# A nanobody against a Paracoccus acetyltransferase domain

The target was an N-acetyltransferase domain-containing protein from Paracoccus, possibly just one domain of it. The site spanned a helix bearing both hydrophobic and basic side chains, a neighbouring strand, and nearby loops and helical segments.

Target sequence: MLPLRLRAEHRDGPQSGMGLLARHPARFRLRGLNRPDAPLLAAHLLRLSPEDRRARFHGGMSESAINGYVNRIDWHGAYVFGTFIGGELRGVAELVPMGDGDAEIAVSVEPRFRHDGLGRLLVVAAMLAARRLGMARVVLDYLPRNTAMAALMKELGARTQFKGQVIEAVITLPARQEAGATEEA

Starting nanobody: QVQLQESGGGLVQAGGSLRLSCAASGRTFSIFGMGWFRQAPGKEREFVTAIFWSVGYTNYADSVKGRFTISRDNAKNTAYLQMNSLKPEDTAVYYCAGLFLVNRATGEHELYWGQGTQVTVSS

Folding the sequences together gives this model.
């Protein structure tokens, strides 16, 4: 299954990271998603802006297209992570193996929650999961004007290059044995 | 099941320095990250800084960049905040926060908070 890419502008300013937690301290959760969470994932995707949905769903933006995408997820082999604020799913990262030891990370955060770093938390969680799975590299695409993502990729040591109208960032992961203290997300 | 204990707060003159510590104890599965937030009287709690535990990446609020430095000691499950060039505006209760894996089967992480330590910067 090819991952849909969310290229929404990441608006976590320089104070991002855990900033959102200051405003919503009591009900934050970060966890993996499984098949019973499919309706939550679909609802999250439907709450994205029209531009984000269009970019995410190549050629389609209908409710049926989003539901079809979610229904086709092979939850057995999928690595999907969610951030919850007050019990509601507000951000998602998907880690999708591409073959040859590579995996792609796609991330989406609802517009009202893009401030203060949920995207950053989700990318790091997916990257740590990729390391635990023994992946060699993770790949993200983003628009050149997405300065928050560019800053995050620089902090994570990504190599970047233009690929048409997007920037491709590639992060080389250390071998799983060298990452023995890595969180088991 | 995780407890966070802050230390190192106090009264200091403007331009001075303080070092806060936050030690995690109890049964922990693994640390995703730790950091500090602060709350001045009559204001909302705000983010100061955080460190992602295994990878060591750091993040700072604009208001403290260049003056504050977060670090960690993996062996002691302890985060440190070195605060230099302190200003009266830095006066607040400083709260340690940490995000910990609490359920390996589900991958669930929970956020824990310390009790807070007072930092007062006099002019």
């Amino acid at each position: 299954m090819l991952p849909l890419r969310l290229r929404a502008e990441h608006r976590d300013g320089p104070q991002s990271g855990m900033g959102l937690l200051a405003r919503h301290p009591a009900r934050f959760r970060l966890r993996g998603l499984n098949r019973p969470d499919a309706p939550l994932l679909a609802a999250h995707l439907l709450r994205l802006s029209p531009e984000d949905r269009r970019a995410r769903f190549h050629g389609g933006m209908s409710e049926s297209a989003i539901n079809g995408y979610v229904n086709r997820i092979d939850w057995h082999g999928a690595y999907v992570f969610g951030t919850f604020i007050g019990g509601e799913l507000r951000g998602v990262a998907e880690l999708v193996p591409m073959g040859d030891g590579d995996a792609e990370i796609a991330v989406s955060v609802e517009p009202r929650f893009r401030h203060d770093g949920l995207g950053r938390l989700l990318v790091v969680a997916a990257m740590l999961a990729a390391r635990r799975l023994g992946m060699a590299r993770v790949v993200l695409d983003y628009l050149p004007r997405n300065t928050a993502m560019a800053a995050l990729m620089k902090e994570l040591g990504a190599r970047t290059q233009f690929k048409g109208q997007v920037i491709e960032a590639v992060i080389t992961l250390p071998a799983r044995q060298e990452a023995g203290a890595t969180e088991e997300a | 099941q995780v407890q966070l204990q802050e230390s190192g707060g106090g009264l200091v003159q403007a331009g001075g320095s303080l070092r806060l510590s936050c030690a995690a104890s109890g049964r922990t599965f693994s640390i995703f990250g730790m950091g500090w937030f602060r709350q001045a009287p009559g204001k909302e709690r705000e983010f100061v800084t955080a460190i992602f535990w295994s990878v060591g990446y750091t993040n700072y609020a604009d208001s403290v960049k260049g003056r504050f430095t977060i670090s960690r000691d993996n062996a002691k499950n302890t985060a440190y905040l070195q605060m230099n060039s302190l200003k009266p505006e830095d006066t607040a209760v400083y709260y340690c926060a940490g995000l910990f894996l609490v359920n390996r089967a589900t991958g669930e992480h929970e956020l824990y908070w310390g009790q807070g330590t007072q930092v007062t910067v006099s002019s």

All the structures and outcomes here were computed, with binding judged from models of the complex rather than measured. Numbering runs sequentially along each chain, not by an antibody scheme. Every change was made in the nanobody, on the current lead, which at first was the starting design.

## 1. Phe32→Tyr/Tyr57→Arg

Phe32, in CDR1, lay against target Leu30, Leu121, Val124, Ala125 and Leu128, while Tyr57, in CDR2, touched target Leu156. This variant was a far poorer predicted binder, with no reliable placement on the target. Both changes put more polar groups against hydrophobic surface, so either could have been responsible.

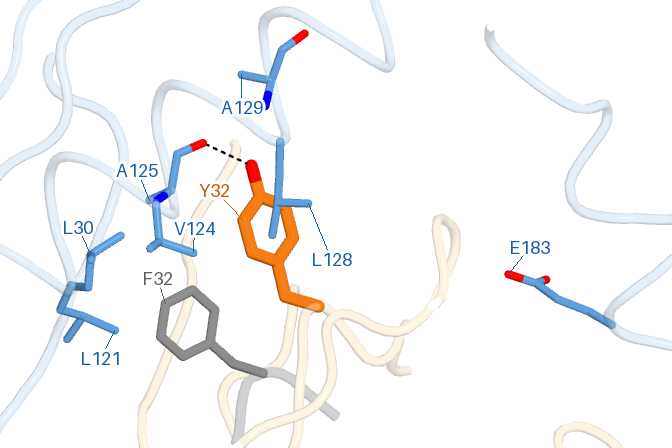
Phe32→Tyr near target Leu30, Leu121, Val124 and Leu128, with the old side chain gray, the new one orange and target residues blue. These views use one predicted model apiece and draw its polar contacts as dashes; the text goes by what most predictions agree on, which may be fewer bonds.

## 2. Leu111→Asp

Leu111, in CDR3, rested against target Leu21. Computed binding went down sharply, and the binding mode became uncertain. Burying a carboxylate beside a leucine was probably costly.

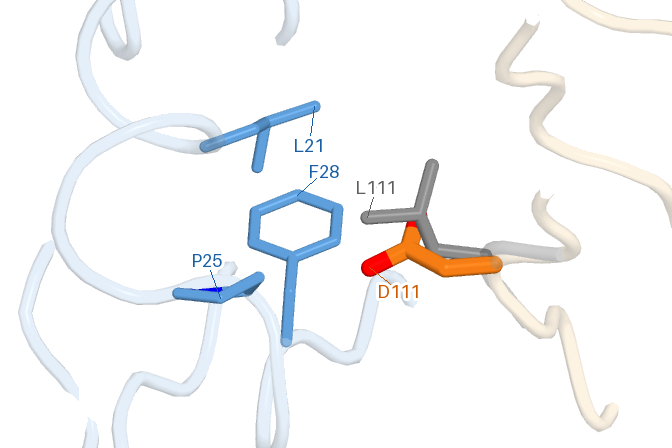
Leu111→Asp, laid onto the earlier design's pose, with target Leu21, Pro25 and Phe28.

## 3. Tyr57→Gln

Here Tyr57, the partner of target Leu156, was changed alone. The change was predicted to be harmful. Glutamine hydrogen-bonded to target Glu155, and nanobody Asn59 gained a hydrogen bond to target Arg120, but these apparently did not repay the lost ring contact.

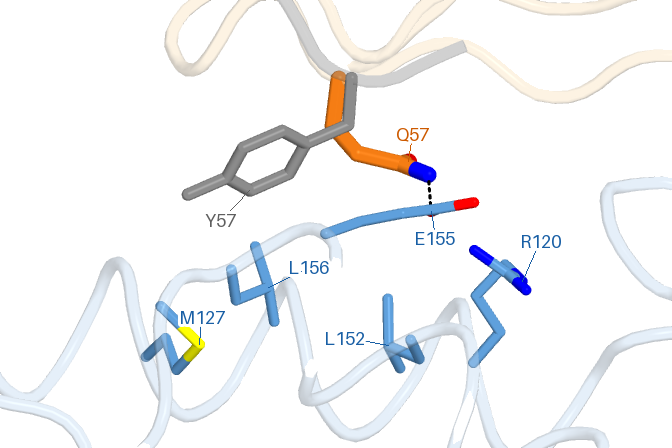
Tyr57→Gln with target Arg120, Met127, Glu155 and Leu156.

## 4. Gly33→Pro/Leu111→Ile

Gly33, in CDR1, had no consistent target contact, and Leu111 touched target Leu21. The pair gave a much poorer predicted binder that could not be placed with confidence. Proline may have distorted the backbone, or isoleucine's branching may have fitted badly; the variant could not separate the two.

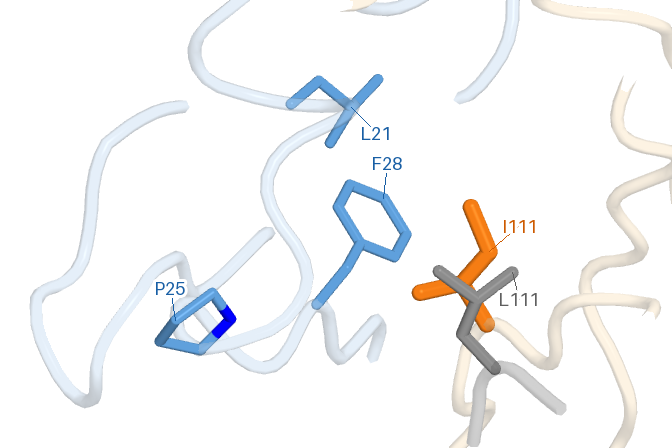
Leu111→Ile with target Leu21, Pro25 and Phe28.

## 5. Phe32→His

This change took Phe32 alone, in its patch around target Leu121, Val124 and Leu128. Computed binding fell steeply, leaving no trustworthy pose. Histidine kept a flat ring, but a smaller, polar one, which likely suited these aliphatic neighbours poorly.

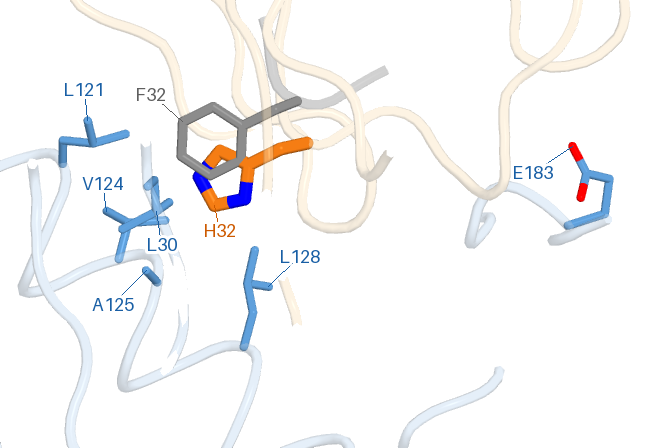
Phe32→His with target Leu30, Leu121, Val124 and Leu128.

## 6. Phe32→Val/Glu108→Ser

Phe32 covered that same patch, while Glu108, in CDR3, touched target Arg31 and formed a salt bridge with Arg29. The combination was predicted to be very harmful, and the models gave no dependable arrangement. Lost hydrophobic bulk, lost charge or both could explain it.

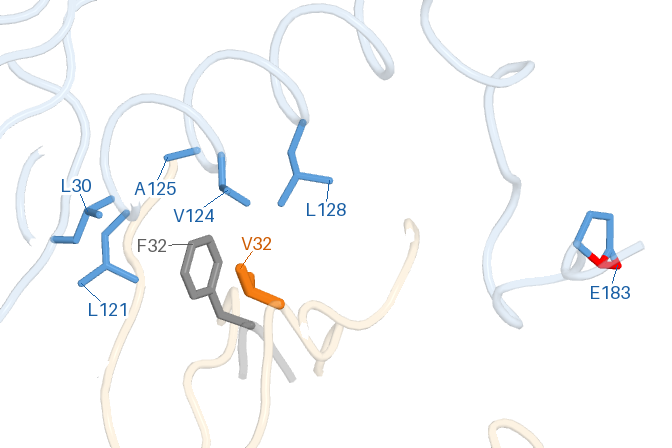
Phe32→Val with target Leu30, Leu121, Val124 and Leu128.

## 7. Val55→Leu

Val55, in CDR2, only grazed target Leu128 and Arg131. This variant was a far better predicted binder and became the current lead. Leucine settled against both, and also reached target Met127 and Pro174, so its extra length probably filled space that valine had left empty. Elsewhere, nanobody Phe52 gained contact with target Met18 and Ser54 hydrogen-bonded to target Arg131, although Glu110's pairing with target Arg29 weakened.

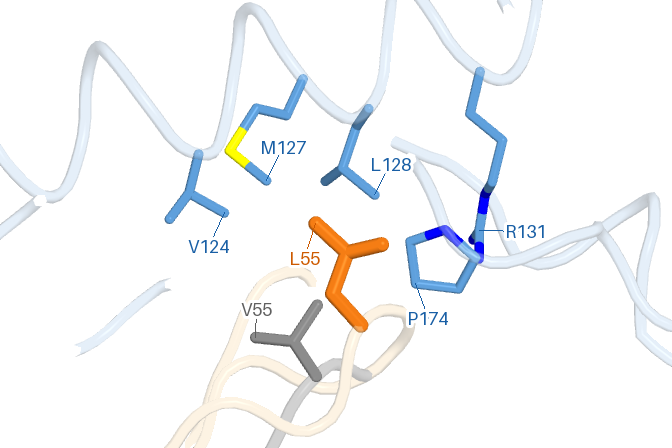
Val55→Leu with target Met127, Leu128, Arg131 and Pro174.

## 8. Tyr57→Arg

In the current lead, Tyr57 lay against target Met127 and Leu156 and hydrogen-bonded to the Leu156 backbone. Computed binding went far down. Arginine bonded to the backbones of target Glu155 and Leu156 and still touched the latter, but left Met127. Nanobody Phe37 and Phe52 also lost contact with target Leu21 and Met18, respectively. As with glutamine, polar bonds seemed a poor substitute for the ring.

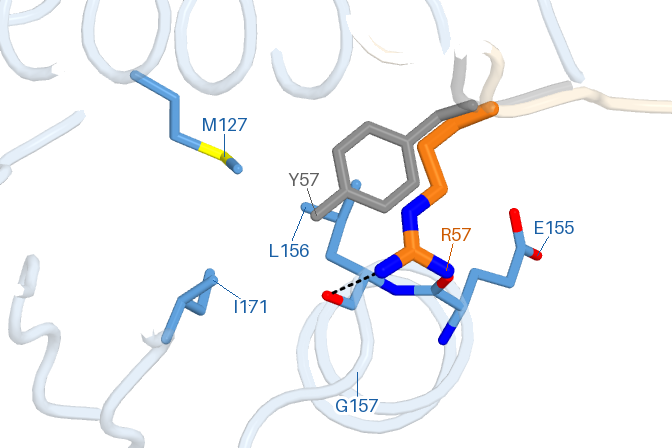
Tyr57→Arg with target Met127, Glu155 and Leu156.

## 9. Ser54→Glu/His109→Tyr

Ser54, in CDR2, hydrogen-bonded to target Arg131. His109, in CDR3, touched target Leu30 and hydrogen-bonded to its backbone. The pair was predicted to be helpful and was carried forward. Glutamate formed a salt bridge with Arg131 and leaned on target Leu128, while tyrosine kept the Leu30 contact and the backbone-to-backbone bond. Charge pairing was a plausible reason, but neither change was tested alone.

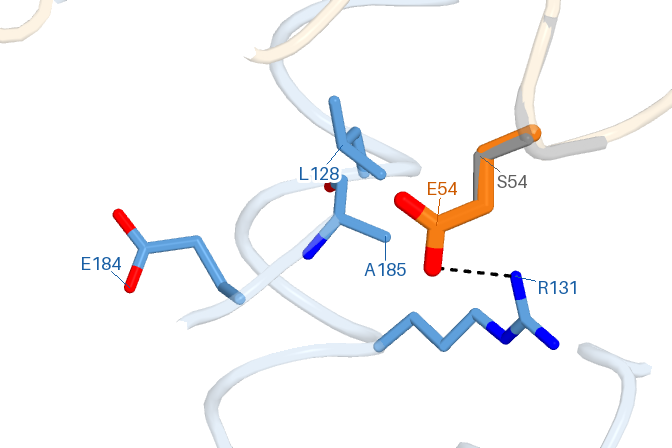
Ser54→Glu with target Leu128 and Arg131.

## 10. Glu110→Asp

Glu110, in CDR3, formed a salt bridge with target Arg29 in the current lead. Shortening it was predicted to be harmless but brought no gain, so glutamate stayed. Aspartate kept the bridge, suggesting that either acid could reach the flexible arginine.

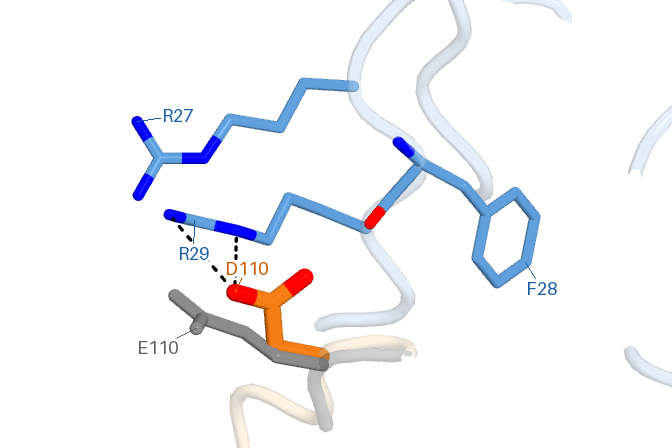
Glu110→Asp with target Arg27, Phe28 and Arg29.

## 11. Thr106→Tyr

Thr106, in CDR3, made a backbone-to-backbone hydrogen bond with target Gly32. Computed binding was essentially unchanged, and the current lead stood. Tyrosine kept that bond and added nothing, as might be expected where the main chain made the contact.

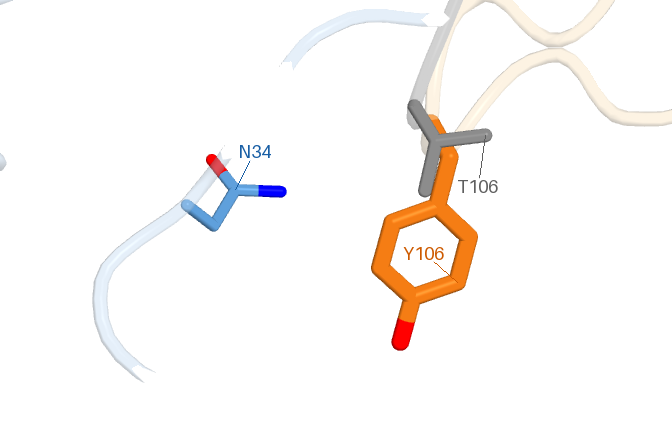
Thr106→Tyr with target Asn34.

## 12. Ser30→Asp/Tyr109→Phe

Ser30, in CDR1, had no lasting target contact, while Tyr109 lay along target Leu30. The variant was an equivalent predicted binder and was not kept. Aspartate formed a salt bridge with target Arg132, phenylalanine preserved tyrosine's contacts, and nanobody Glu54 gained a backbone hydrogen bond with target Arg131. The new bridge may have been too exposed to add much, or the changes may have offset each other.

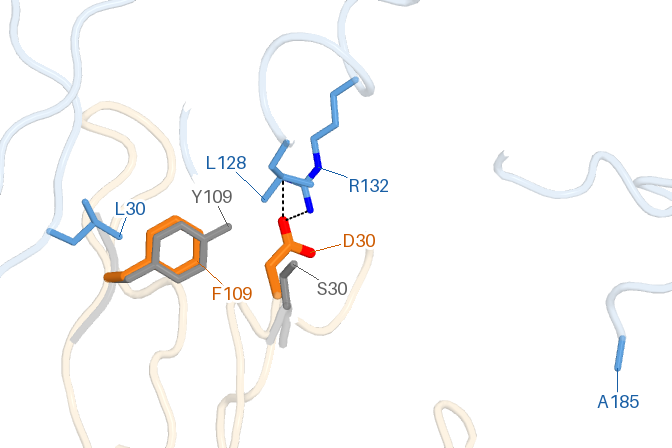
Ser30→Asp/Tyr109→Phe with target Leu30, Leu128 and Arg132.

## 13. Phe52→Tyr/Glu54→Ser

Phe52, in CDR2, touched target Met18, Arg120, Leu121 and Val124, and Glu54 met target Leu128 and Arg131. Computed binding went down. Tyrosine lost Met18, while serine gave up Leu128 and traded the salt bridge for hydrogen bonds. Either loss could have mattered.

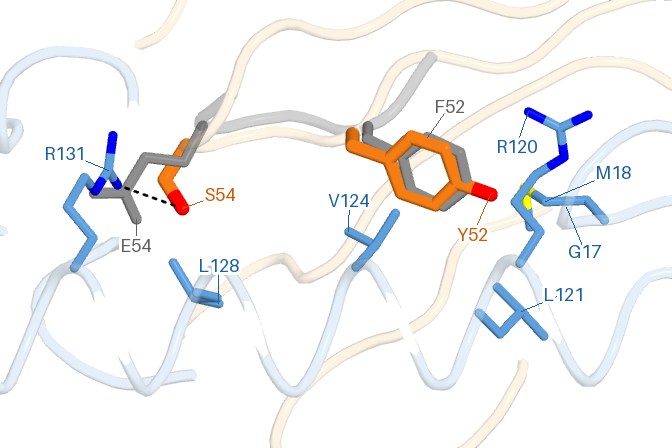
Phe52→Tyr/Glu54→Ser with target Met18, Arg120, Val124, Leu128 and Arg131.

## 14. Phe52→Leu

This time Phe52, spanning target Met18 and the helix around Leu121, was changed alone. The result was a much poorer predicted binder. Leucine retained only target Val124, suggesting that the position needed the ring's breadth as well as its hydrophobicity.

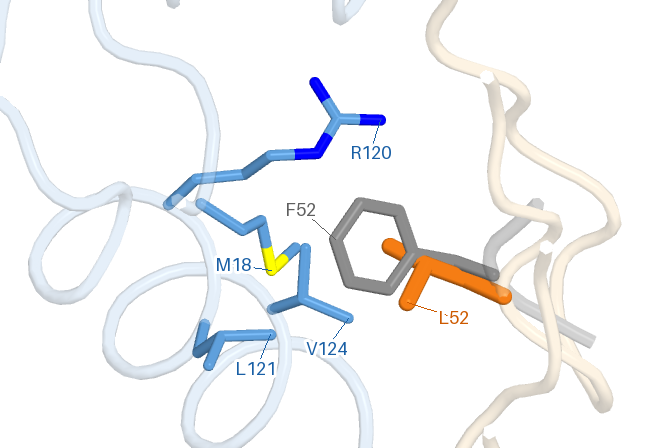
Phe52→Leu with target Met18, Arg120, Leu121 and Val124.

## 15. Leu55→Met

Leu55 nestled among target Met127, Arg131 and Pro174. The change was predicted to be neutral, and leucine was retained. Methionine touched the same residues plus Leu128, so either nonpolar chain apparently reached far enough, where valine had fallen short.

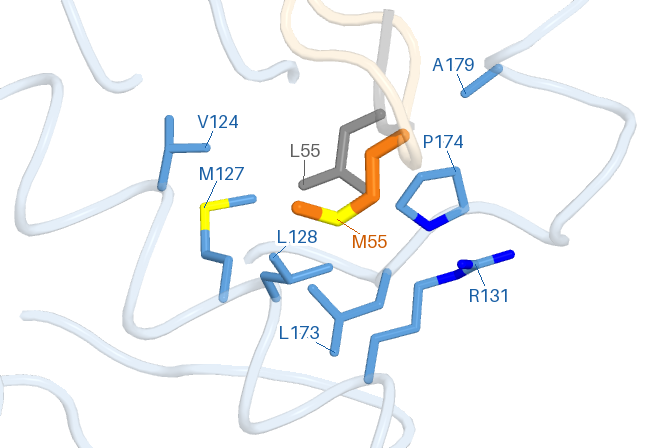
Leu55→Met with target Met127, Leu128, Arg131 and Pro174.

## 16. Gly33→Phe

Gly33 had no side chain and still made no regular contact with the target. Computed binding went up, and this variant became the current lead. The ring met target Met18, Leu21 and Leu121, and nanobody Leu99 gained contact with target Leu30. Phenylalanine likely filled a hydrophobic gap between parts of the target already engaged.

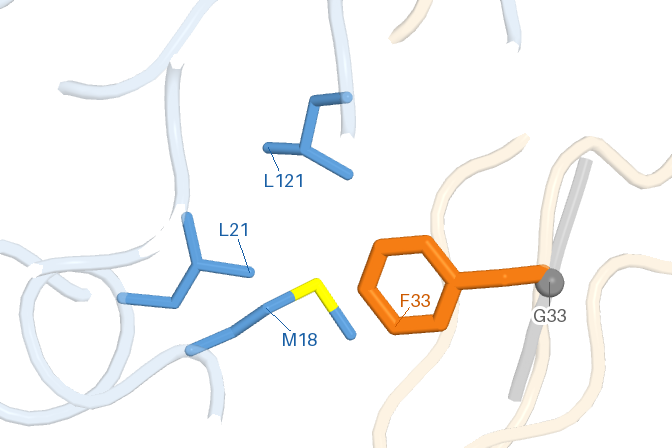
Gly33→Phe with target Met18, Leu21 and Leu121.

## 17. Asn59→Gln

Asn59, in CDR2, touched target Arg120 and hydrogen-bonded to it. Computed binding stayed about level, so asparagine remained. Glutamine made the same contacts, suggesting room for either amide.

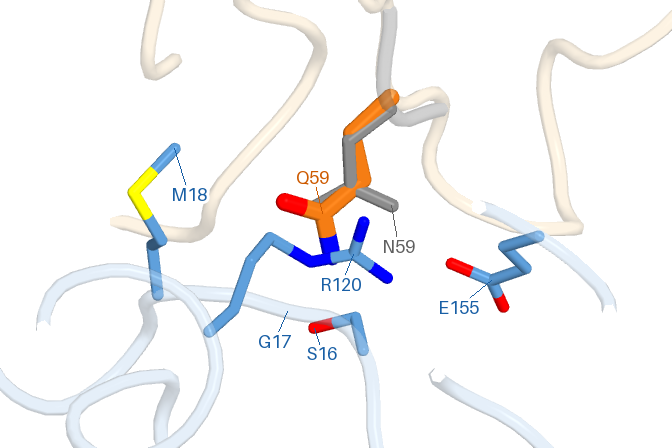
Asn59→Gln with target Ser16, Met18, Arg120 and Glu155.

## 18. Phe32→Gln

Phe32 now lay against target Leu30, Val124, Ala125 and Leu128. The change was predicted to be harmful and was dropped. Glutamine kept Val124 and Leu128 and bonded to the backbone of target Leu121, but lost Leu30 and Ala125. Nanobody Gly107 gained a backbone bond with target Gly32, while Glu54, Leu55 and Tyr57 lost interactions with target Arg132, Arg131 and Met127, respectively. Again, a polar group seemed unable to replace the nonpolar ring.

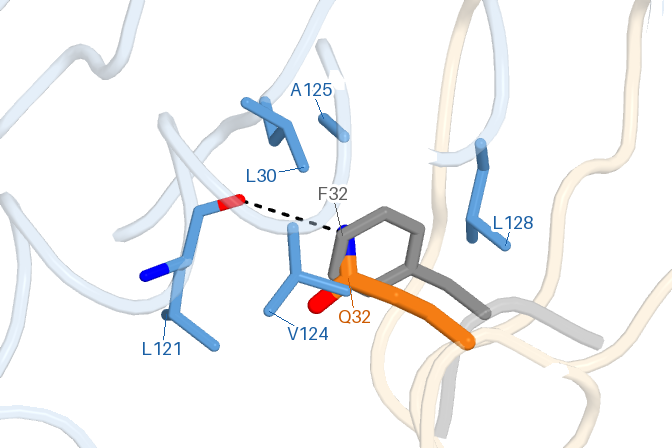
Phe32→Gln with target Leu30, Leu121, Val124, Ala125 and Leu128.

## The resulting design

The best design overall was variant 16, carrying Gly33→Phe/Ser54→Glu/Val55→Leu/His109→Tyr. It was a far better predicted binder than the start, with a confidently modelled interface.

Final nanobody: QVQLQESGGGLVQAGGSLRLSCAASGRTFSIFFMGWFRQAPGKEREFVTAIFWELGYTNYADSVKGRFTISRDNAKNTAYLQMNSLKPEDTAVYYCAGLFLVNRATGEYELYWGQGTQVTVSS

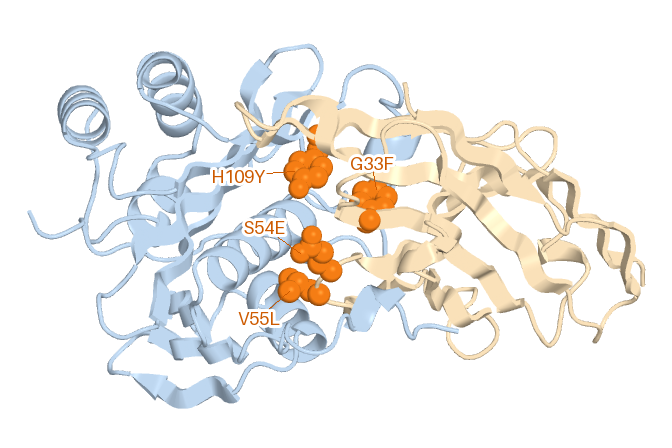
The whole final complex, with the target pale blue, the nanobody pale orange and side chains that differ from the start as orange spheres.

## What the target wanted

The predictions favored broad hydrophobic coverage of target Met18, Leu21, Leu30 and the helix face from Leu121 to Leu128. On the nanobody, that meant phenylalanine at 32, 33 and 52, leucine or methionine at 55, tyrosine at 57 and leucine at 111. Framework Phe37, Phe47 and Trp113 extended the contact, though they were never varied.

Around that core, the favored design placed acids near target arginines: Glu54 by Arg131 and Arg132, and Glu108 and Glu110 by Arg29. Glu54 arrived together with Tyr109, so its own share remained uncertain. The models tolerated either acid at 110, either amide at 59 and tyrosine at 106, where the backbone made the contact.

The predictions argued against polar replacements for the rings at 32 and 57, a smaller side chain at 52, and an acid at 111. Filling hydrophobic gaps improved computed binding, whereas trading hydrophobic contact for new hydrogen bonds lowered it.